A nanobody against a Sphingomonadaceae aldehyde-activating protein

The chemical problem at this site is to cover a surface where greasy, polar and charged groups lie side by side. The target is an aldehyde-activating protein from Sphingomonadaceae, possibly a single domain of it. Its strands present nonpolar A16 and I17, the hydroxyls of T6, S8 and T55, and the opposite charges of K15 and E53, with P4 and S19 in nearby loops. Every structure and change in binding here is computed, not measured.

Target sequence: MPAPYTGSCQCGAVKAIISGEPIAVRQCWCRQCQKLTGGPATANAMFLLKDIEMTGELVDSGYTAASGNAYRQLRCASCGNPVMGDSSGRPHARIIRLGFLDEGHGLKPTAAIWLSEAPDWAEVAEGVERFEGQPPPPPQAVG

Starting nanobody: EVQLVESGGGLVQAGGSLRLSCVASGIILKGRPMAWYRQPPGNERDWVATIDDDLTKYADSVKGRFTVSRDNAKNTLYLQMNSLEPEDTATYYCWDVKDKIWGQGTLVTVSS

Co-folded model of the target and the binder:
Amino acid sequence: MPAPYTGSCQCGAVKAIISGEPIAVRQCWCRQCQKLTGGPATANAMFLLKDIEMTGELVDSGYTAASGNAYRQLRCASCGNPVMGDSSGRPHARIIRLGFLDEGHGLKPTAAIWLSEAPDWAEVAEGVERFEGQPPPPPQAVG
Amino acid sequence: EVQLVESGGGLVQAGGSLRLSCVASGIILKGRPMAWYRQPPGNERDWVATIDDDLTKYADSVKGRFTVSRDNAKNTLYLQMNSLEPEDTATYYCWDVKDKIWGQGTLVTVSS
């Protein structure tokens, strides 16, 4: 189903309405994402910031990458549900976790990135484009 | 059985205002994301606005002119439409986002 999308964390304290289509939908297998999920990749939809309306208190467990970019990993302050991430290198975009979106959104990853860091048990579905590292960001995300 | 019943449509001159209502039965609207869509004659349904508790978002074409709201005591969703334009002519539907249930629609006609 096309936009708009709605999302909420498990406890309901964080909610969002997203009025645009994602500019990318990807799995990320980097080590930081594996630590966030406790095992496999994150599944993510990149939305433009202007399309996102969000409420509720978030906590940040971010880091600075080797590139020098600051990354945020934002979770519900109450229940810890992963919500979204961003990067200082993509100031106009946010990376919404697919599991935060309400059921029935219909979004499917079309690429898997950072496969160089994936564990040997990782599985990537047929038809999903594979990247060893990170492809260039979409132009709309950078500005 | 969940039912959504829209009302408040009609004929209005450009620049005028209307308030649409959507009365729900079989569900409680509080805490539930709800939306308004519209279907212009001969076209597909277009998203207008979504509300989830105090959070709202609008299509660009209606920002600043339309306001979605909810009265939880009356289990009713509203759409206040101001500064109406002929391009706002459509059948307006309320939509239960989670259960994917449409109302029957109410026709709004804006004459120039």
């Amino acid at each position: 189903m096309p936009a708009p999308y709605t999302g909420s964390c498990q406890c309901g304290a964080v909610k969002a309405i997203i009025s645009g289509e994602p500019i990318a939908v990807r799995q990320c297998w980097c080590r930081q994402c594996q630590k966030l999920t406790g095992g496999p990749a994150t599944a993510n939809a990149m939305f433009l910031l202007k399309d996102i309306e969000m409420t509720g208190e978030l906590v940040d467990s971010g880091y600075t990458a080797a590139s020098g970019n600051a990354y945020r990993q934002l979770r519900c302050a109450s229940c810890g549900n992963p919500v979204m991430g961003d990067s200082s290198g993509r100031p106009h975009a946010r990376i919404i976790r697919l599991g935060f979106l309400d059921e029935g959104h219909g979004l499917k990853p079309t690429a898997a990135i950072w496969l160089s860091e994936a564990p040997d048990w990782a599985e990537v579905a047929e038809g999903v484009e594979r990247f060893e590292g990170q492809p260039p960001p979409p132009p709309q995300a950078v500005g | 059985e969940v039912q959504l019943v829209e009302s408040g449509g009609g004929l209005v001159q450009a620049g005028g205002s209307l308030r649409l209502s959507c009365v729900a039965s079989g569900i409680i609207l509080k805490g539930r994301p709800m939306a308004w869509y519209r279907q212009p004659p001969g076209n597909e349904r277009d998203w207008v606005a979504t509300i989830d508790d105090d959070l709202t978002k609008y299509a660009d074409s209606v920002k600043g002119r339309f306001t979605v709201s909810r009265d939880n005591a009356k289990n009713t969703l509203y759409l206040q439409m101001n500064s109406l334009e002929p391009e706002d002519t459509a059948t307006y539907y309320c939509w239960d986002v989670k259960d994917k249930i449409w109302g029957q629609g109410t026709l709004v006609t804006v004459s120039s």

Numbering runs sequentially along each chain and follows no antibody scheme. The starting nanobody works mostly through CDR2: its T50, L55 and K57 touch target I17, and its D52 and D53 form salt bridges with target K15. Framework W47 rests on target P4 and S19. Each trial is compared with the baseline, the best design so far.

The L55Q variant is predicted to bind the target much worse. Binder L55 lies across target K15, A16, I17, E53, M54 and T55, whereas glutamine yields no reliable pose. A polar amide probably substitutes poorly for leucine's hydrocarbon.

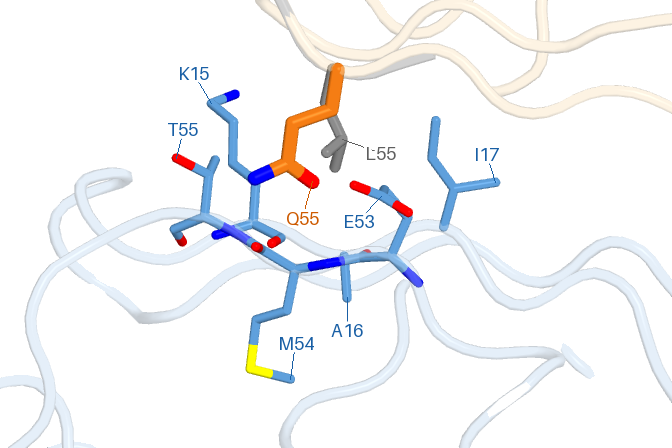
L55Q laid onto the earlier pose by target K15, I17 and T55, with the old side chain gray, the new one orange and target residues blue. These views use one predicted model apiece and draw its polar contacts as dashes; some don't hold up in repeat predictions, and the text doesn't count them.

Predicted binding after L55F deteriorates sharply, and the model cannot place the binder with confidence. Phenylalanine is also hydrophobic, so its larger, flat ring may be the wrong shape for the surface leucine covers.

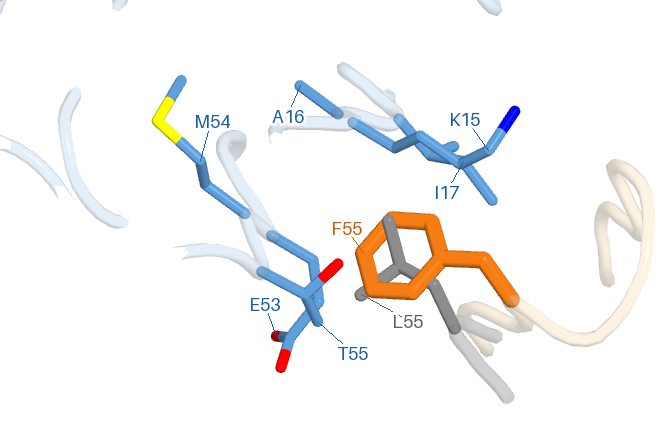
L55F with target K15, A16, I17 and E53.

It would seem that K57D leaves predicted affinity far lower. Binder K57 reaches along target I17 and S19 to D51 and E53. The aspartate variant has no dependable pose, plausibly because it brings a negative charge toward those acids.

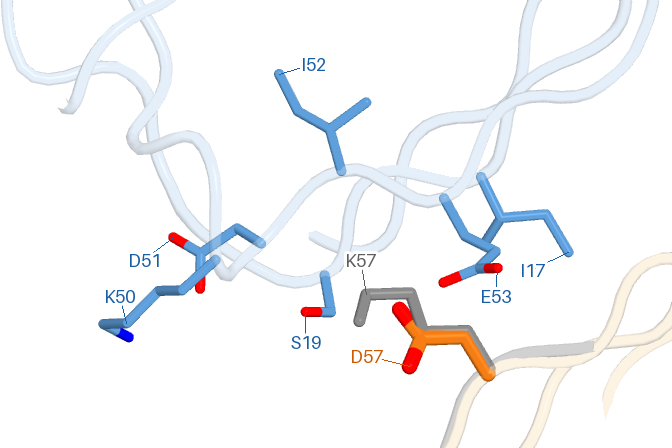
K57D laid onto the earlier pose near target I17, D51 and E53.

The computed consequence of T50H is greatly weakened binding. The binder's small T50 sits against target I17, and with histidine the docking becomes uncertain. I suspect there is too little room for the ring.

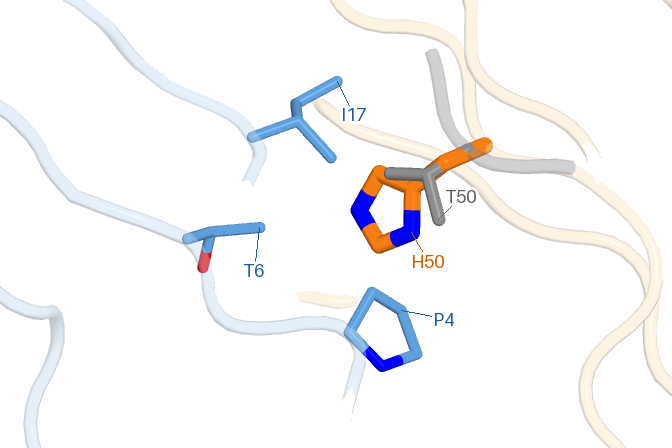
T50H with target P4, T6 and I17.

The L55K variant is expected to bind much worse, with no convincing pose. Although target E53 is nearby, so is target K15, and lysine trades a compact nonpolar group for a charge that is costly to bury.

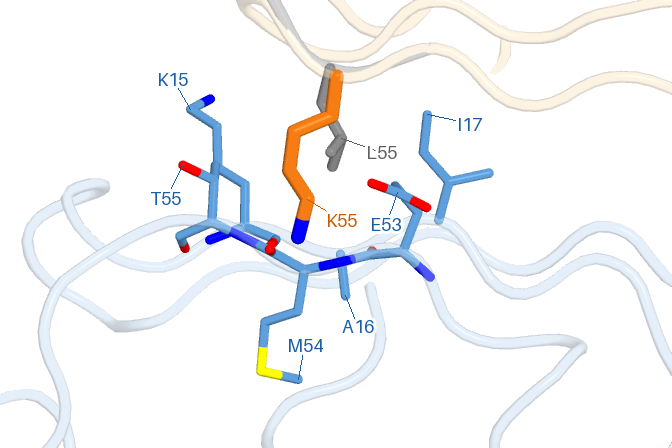
L55K laid onto the earlier pose by target K15, I17 and E53.

Modelled binding after L55R also falls steeply. Leucine's packing gives way to an unresolved arrangement, suggesting that a long, charged side chain is ill suited to target A16 and I17.

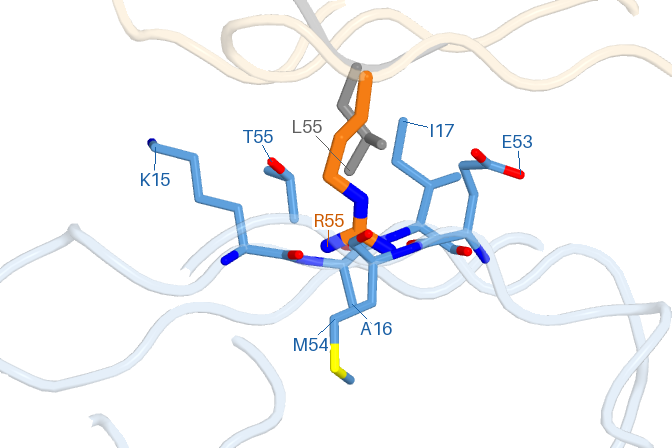
L55R laid onto the earlier pose by target A16, I17 and E53.

W95F appears to leave predicted affinity where it was. In CDR3, tryptophan leans on target M1, which phenylalanine only grazes, while binder K57 gains a hydrogen bond to the backbone of target K50. The contact with the terminus seems dispensable, and the baseline keeps W95.

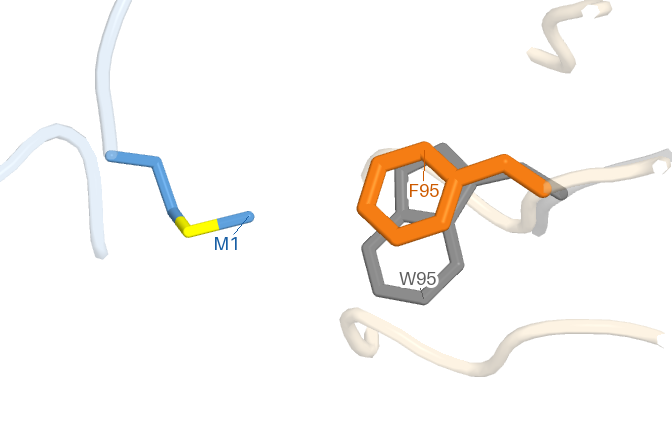
W95F with target M1.

For G31K+K100R, the prediction is weakened binding. CDR1 position 31 hardly meets target K15 with either residue. In CDR3, arginine turns a glancing contact with target G104 into a hydrogen bond to its backbone. However, binder L55 loses its packing on target K15, and binder K57 on target E53. Those losses may outweigh the new bond, though neither mutation can be blamed individually.

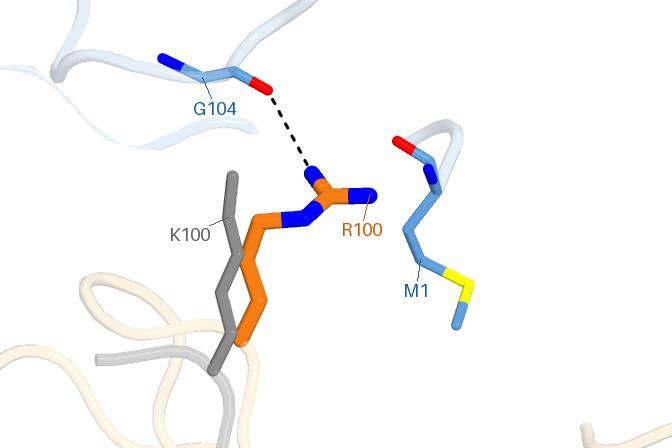
K100R with target M1 and G104.

The D52Y variant is predicted to bind better and becomes the baseline. Aspartate's salt bridge to target K15 goes, but tyrosine lies against target T6, K15 and I17 and hydrogen bonds to target S8. Binder D53 now packs on target K15 too, and binder K57 bonds to the backbone of target K50. Broader coverage probably repays the lost ion pair, especially with binder D53 still there to balance the charge.

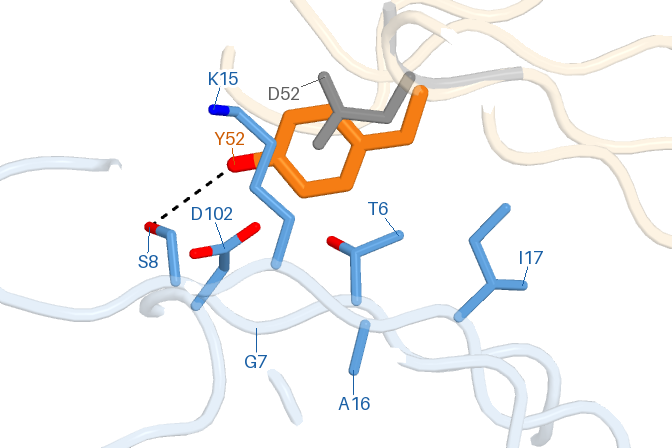
D52Y with target T6, S8, K15 and I17.

Computed binding after L55I improves, and isoleucine is carried forward. It touches the same target residues as leucine except M54, so the contacts do not explain the gain. Its branch near the backbone may hold the same amount of hydrocarbon in a better shape.

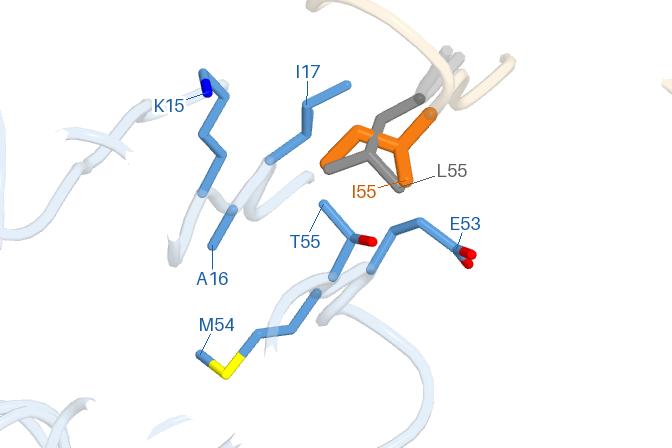
L55I with target K15, A16, I17, E53 and T55.

T50K seems to leave modelled affinity much lower. Threonine's contact with target I17 is exchanged for an uncertain pose. As with histidine, size is a likely cause, here compounded by charge.

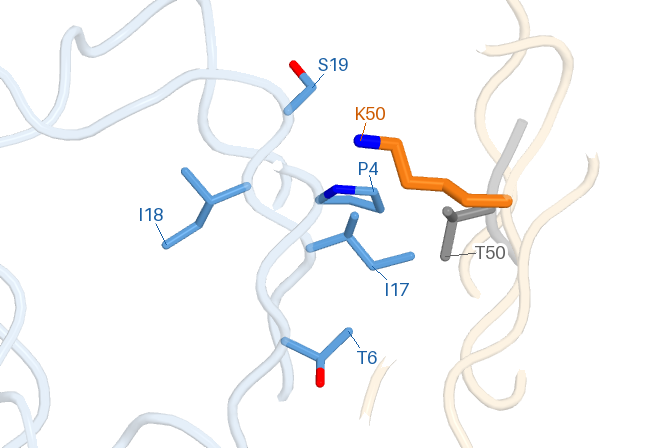
T50K with target P4, T6, I17 and S19.

The predicted result of I55M is severely weakened binding. Yet methionine keeps isoleucine's partners and also reaches target M54. The contacts offer no explanation, although a flexible, unbranched chain may pay more to settle into place.

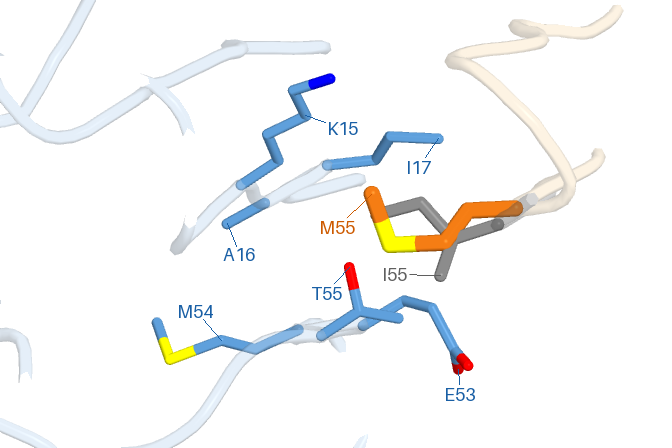
I55M with target K15, I17, M54 and T55.

The Y52P variant is computed to bind far worse and has no trustworthy pose. Proline removes the aromatic ring covering target T6, K15 and I17, and its constrained backbone could also distort CDR2.

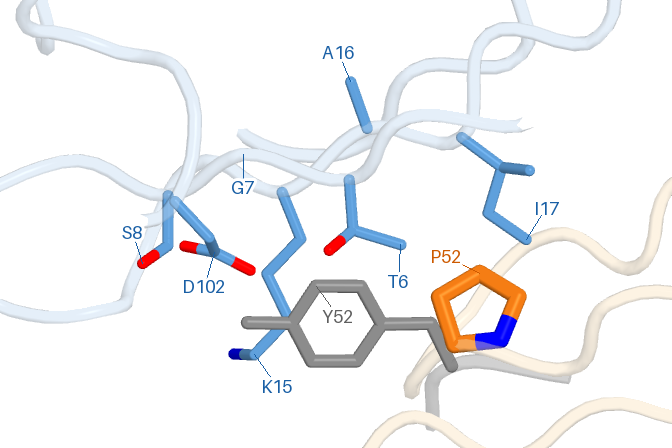
Y52P laid onto the earlier pose by target T6, K15 and I17.

Expected binding after T50Y deteriorates greatly. Tyrosine keeps target I17 and adds P4, while binder W95 reaches target P4 and binder K57 hydrogen bonds to target S19. But binder W47 comes off target P4 and S19, and binder K57 off target I17. The ring seems to win its contacts by displacing its neighbours, consistent with limited room at binder position 50.

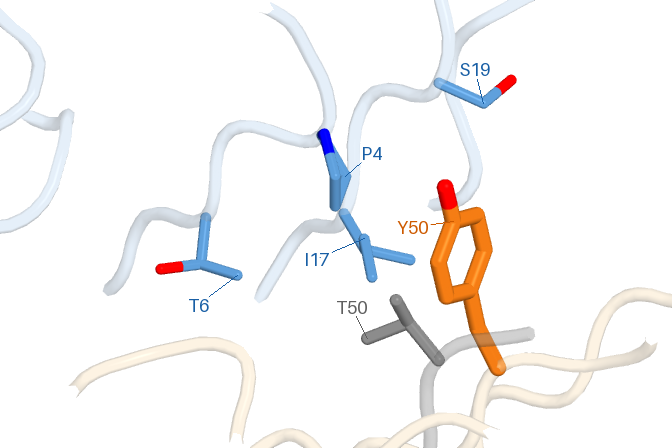
T50Y with target P4, T6, I17 and S19.

It would seem that T56D+K57A leaves predicted affinity higher, and both mutations enter the baseline. Binder position 56 only brushes target I17 and E53, before and after. Alanine retains target I17 but gives up lysine's contacts with target S19, D51, I52 and E53 and its bond to the backbone of target K50. Meanwhile binder D54 gains packing and a hydrogen bond with target T55, perhaps because the loop settles differently. Neither mutation can take the credit alone, but lysine appears dispensable, so the earlier K57D result more likely reflects the added acid.

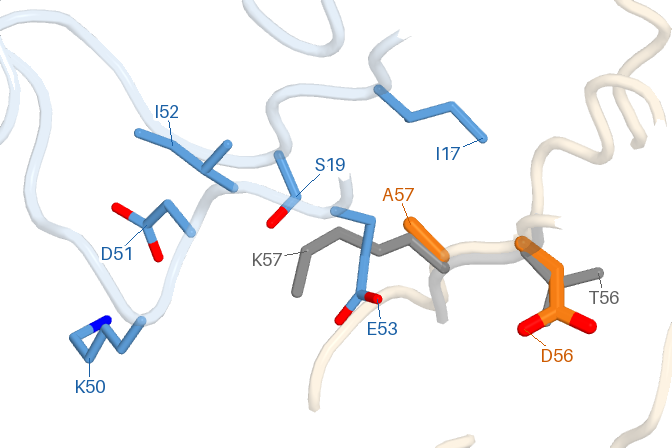
T56D+K57A with target I17, S19, D51 and E53.

The modelled consequence of T50R is much weaker binding, without a credible pose. Arginine is far longer than the threonine beside target I17, and crowding would account for every replacement tried here.

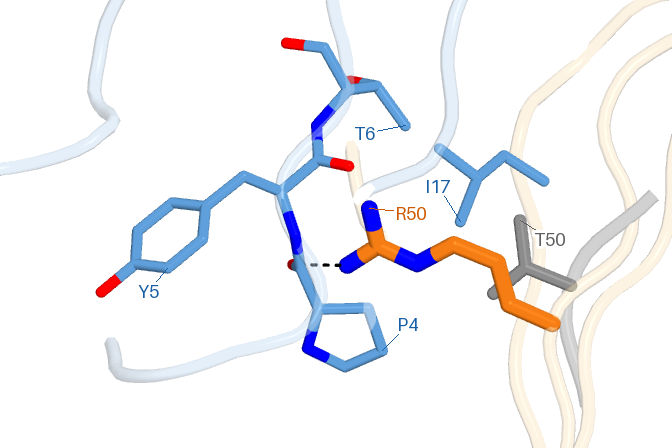
T50R with target P4, Y5, T6 and I17.

The D54E variant is predicted to bind about as well. Glutamate preserves both the packing and the hydrogen bond with target T55, though binder I55 loses touch with target E53. Either acid seems to serve, and the baseline keeps aspartate.

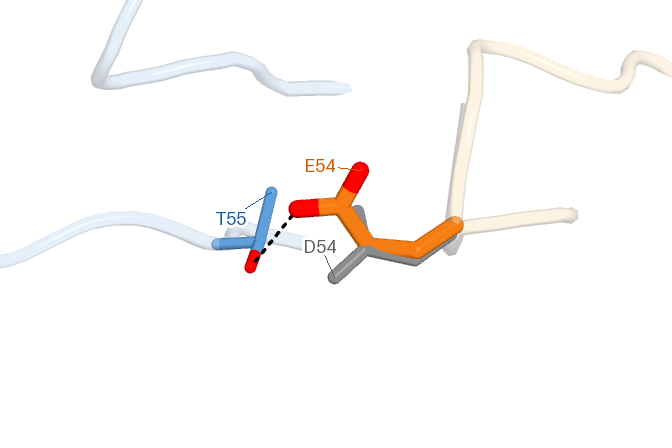
D54E with target T55.

Predicted binding after Y52N+I55F drops heavily, and no pose can be trusted. Asparagine removes the ring over target T6, K15 and I17, while phenylalanine replaces the isoleucine spanning target I17 and T55. Phenylalanine already fared badly there on its own, so the effect of asparagine cannot be separated out.

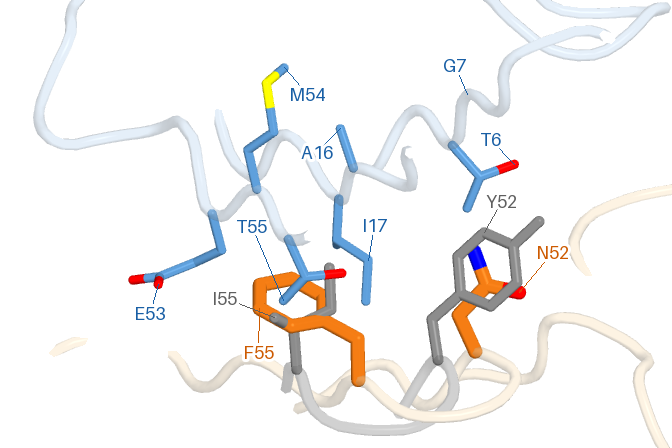
Y52N+I55F with target T6, I17, E53 and T55.

The best design overall carries D52Y+L55I+T56D+K57A. It is predicted to bind far better than the start, and its interface is modelled with confidence.

Final nanobody: EVQLVESGGGLVQAGGSLRLSCVASGIILKGRPMAWYRQPPGNERDWVATIYDDIDAYADSVKGRFTVSRDNAKNTLYLQMNSLEPEDTATYYCWDVKDKIWGQGTLVTVSS

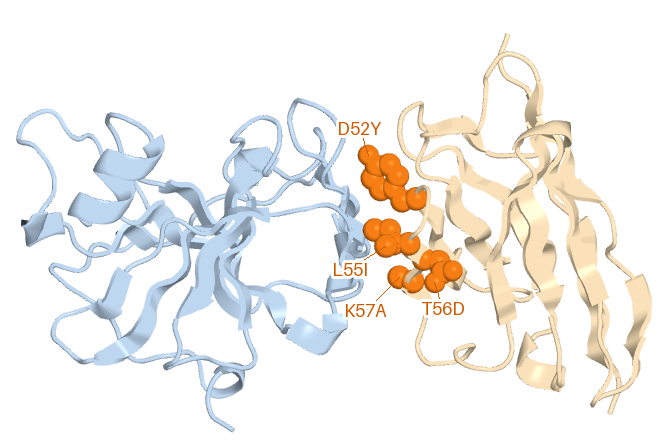
The final complex, with the target pale blue, the binder pale orange and side chains that differ from the start as orange spheres.

The predictions favor a binder whose CDR2 closes around target I17. At binder position 55 they favor a compact, branched aliphatic side chain, isoleucine over leucine, and disfavor glutamine, lysine, arginine, phenylalanine and even methionine. At binder position 52 they favor tyrosine, spread over target T6, K15 and I17, and disfavor proline. Binder position 50 does best as the small threonine, with every larger residue tried predicted to cost heavily. Alanine suits binder position 57, at least alongside D56, while aspartate there is best avoided.

Around this core, the favored design keeps binder D53 paired with target K15, an acid at binder position 54 bonded to target T55, binder P33 against target T6, and binder W47 on target P4 and S19. Extra contacts are no guarantee of better predicted binding, particularly when they come at the expense of this packing.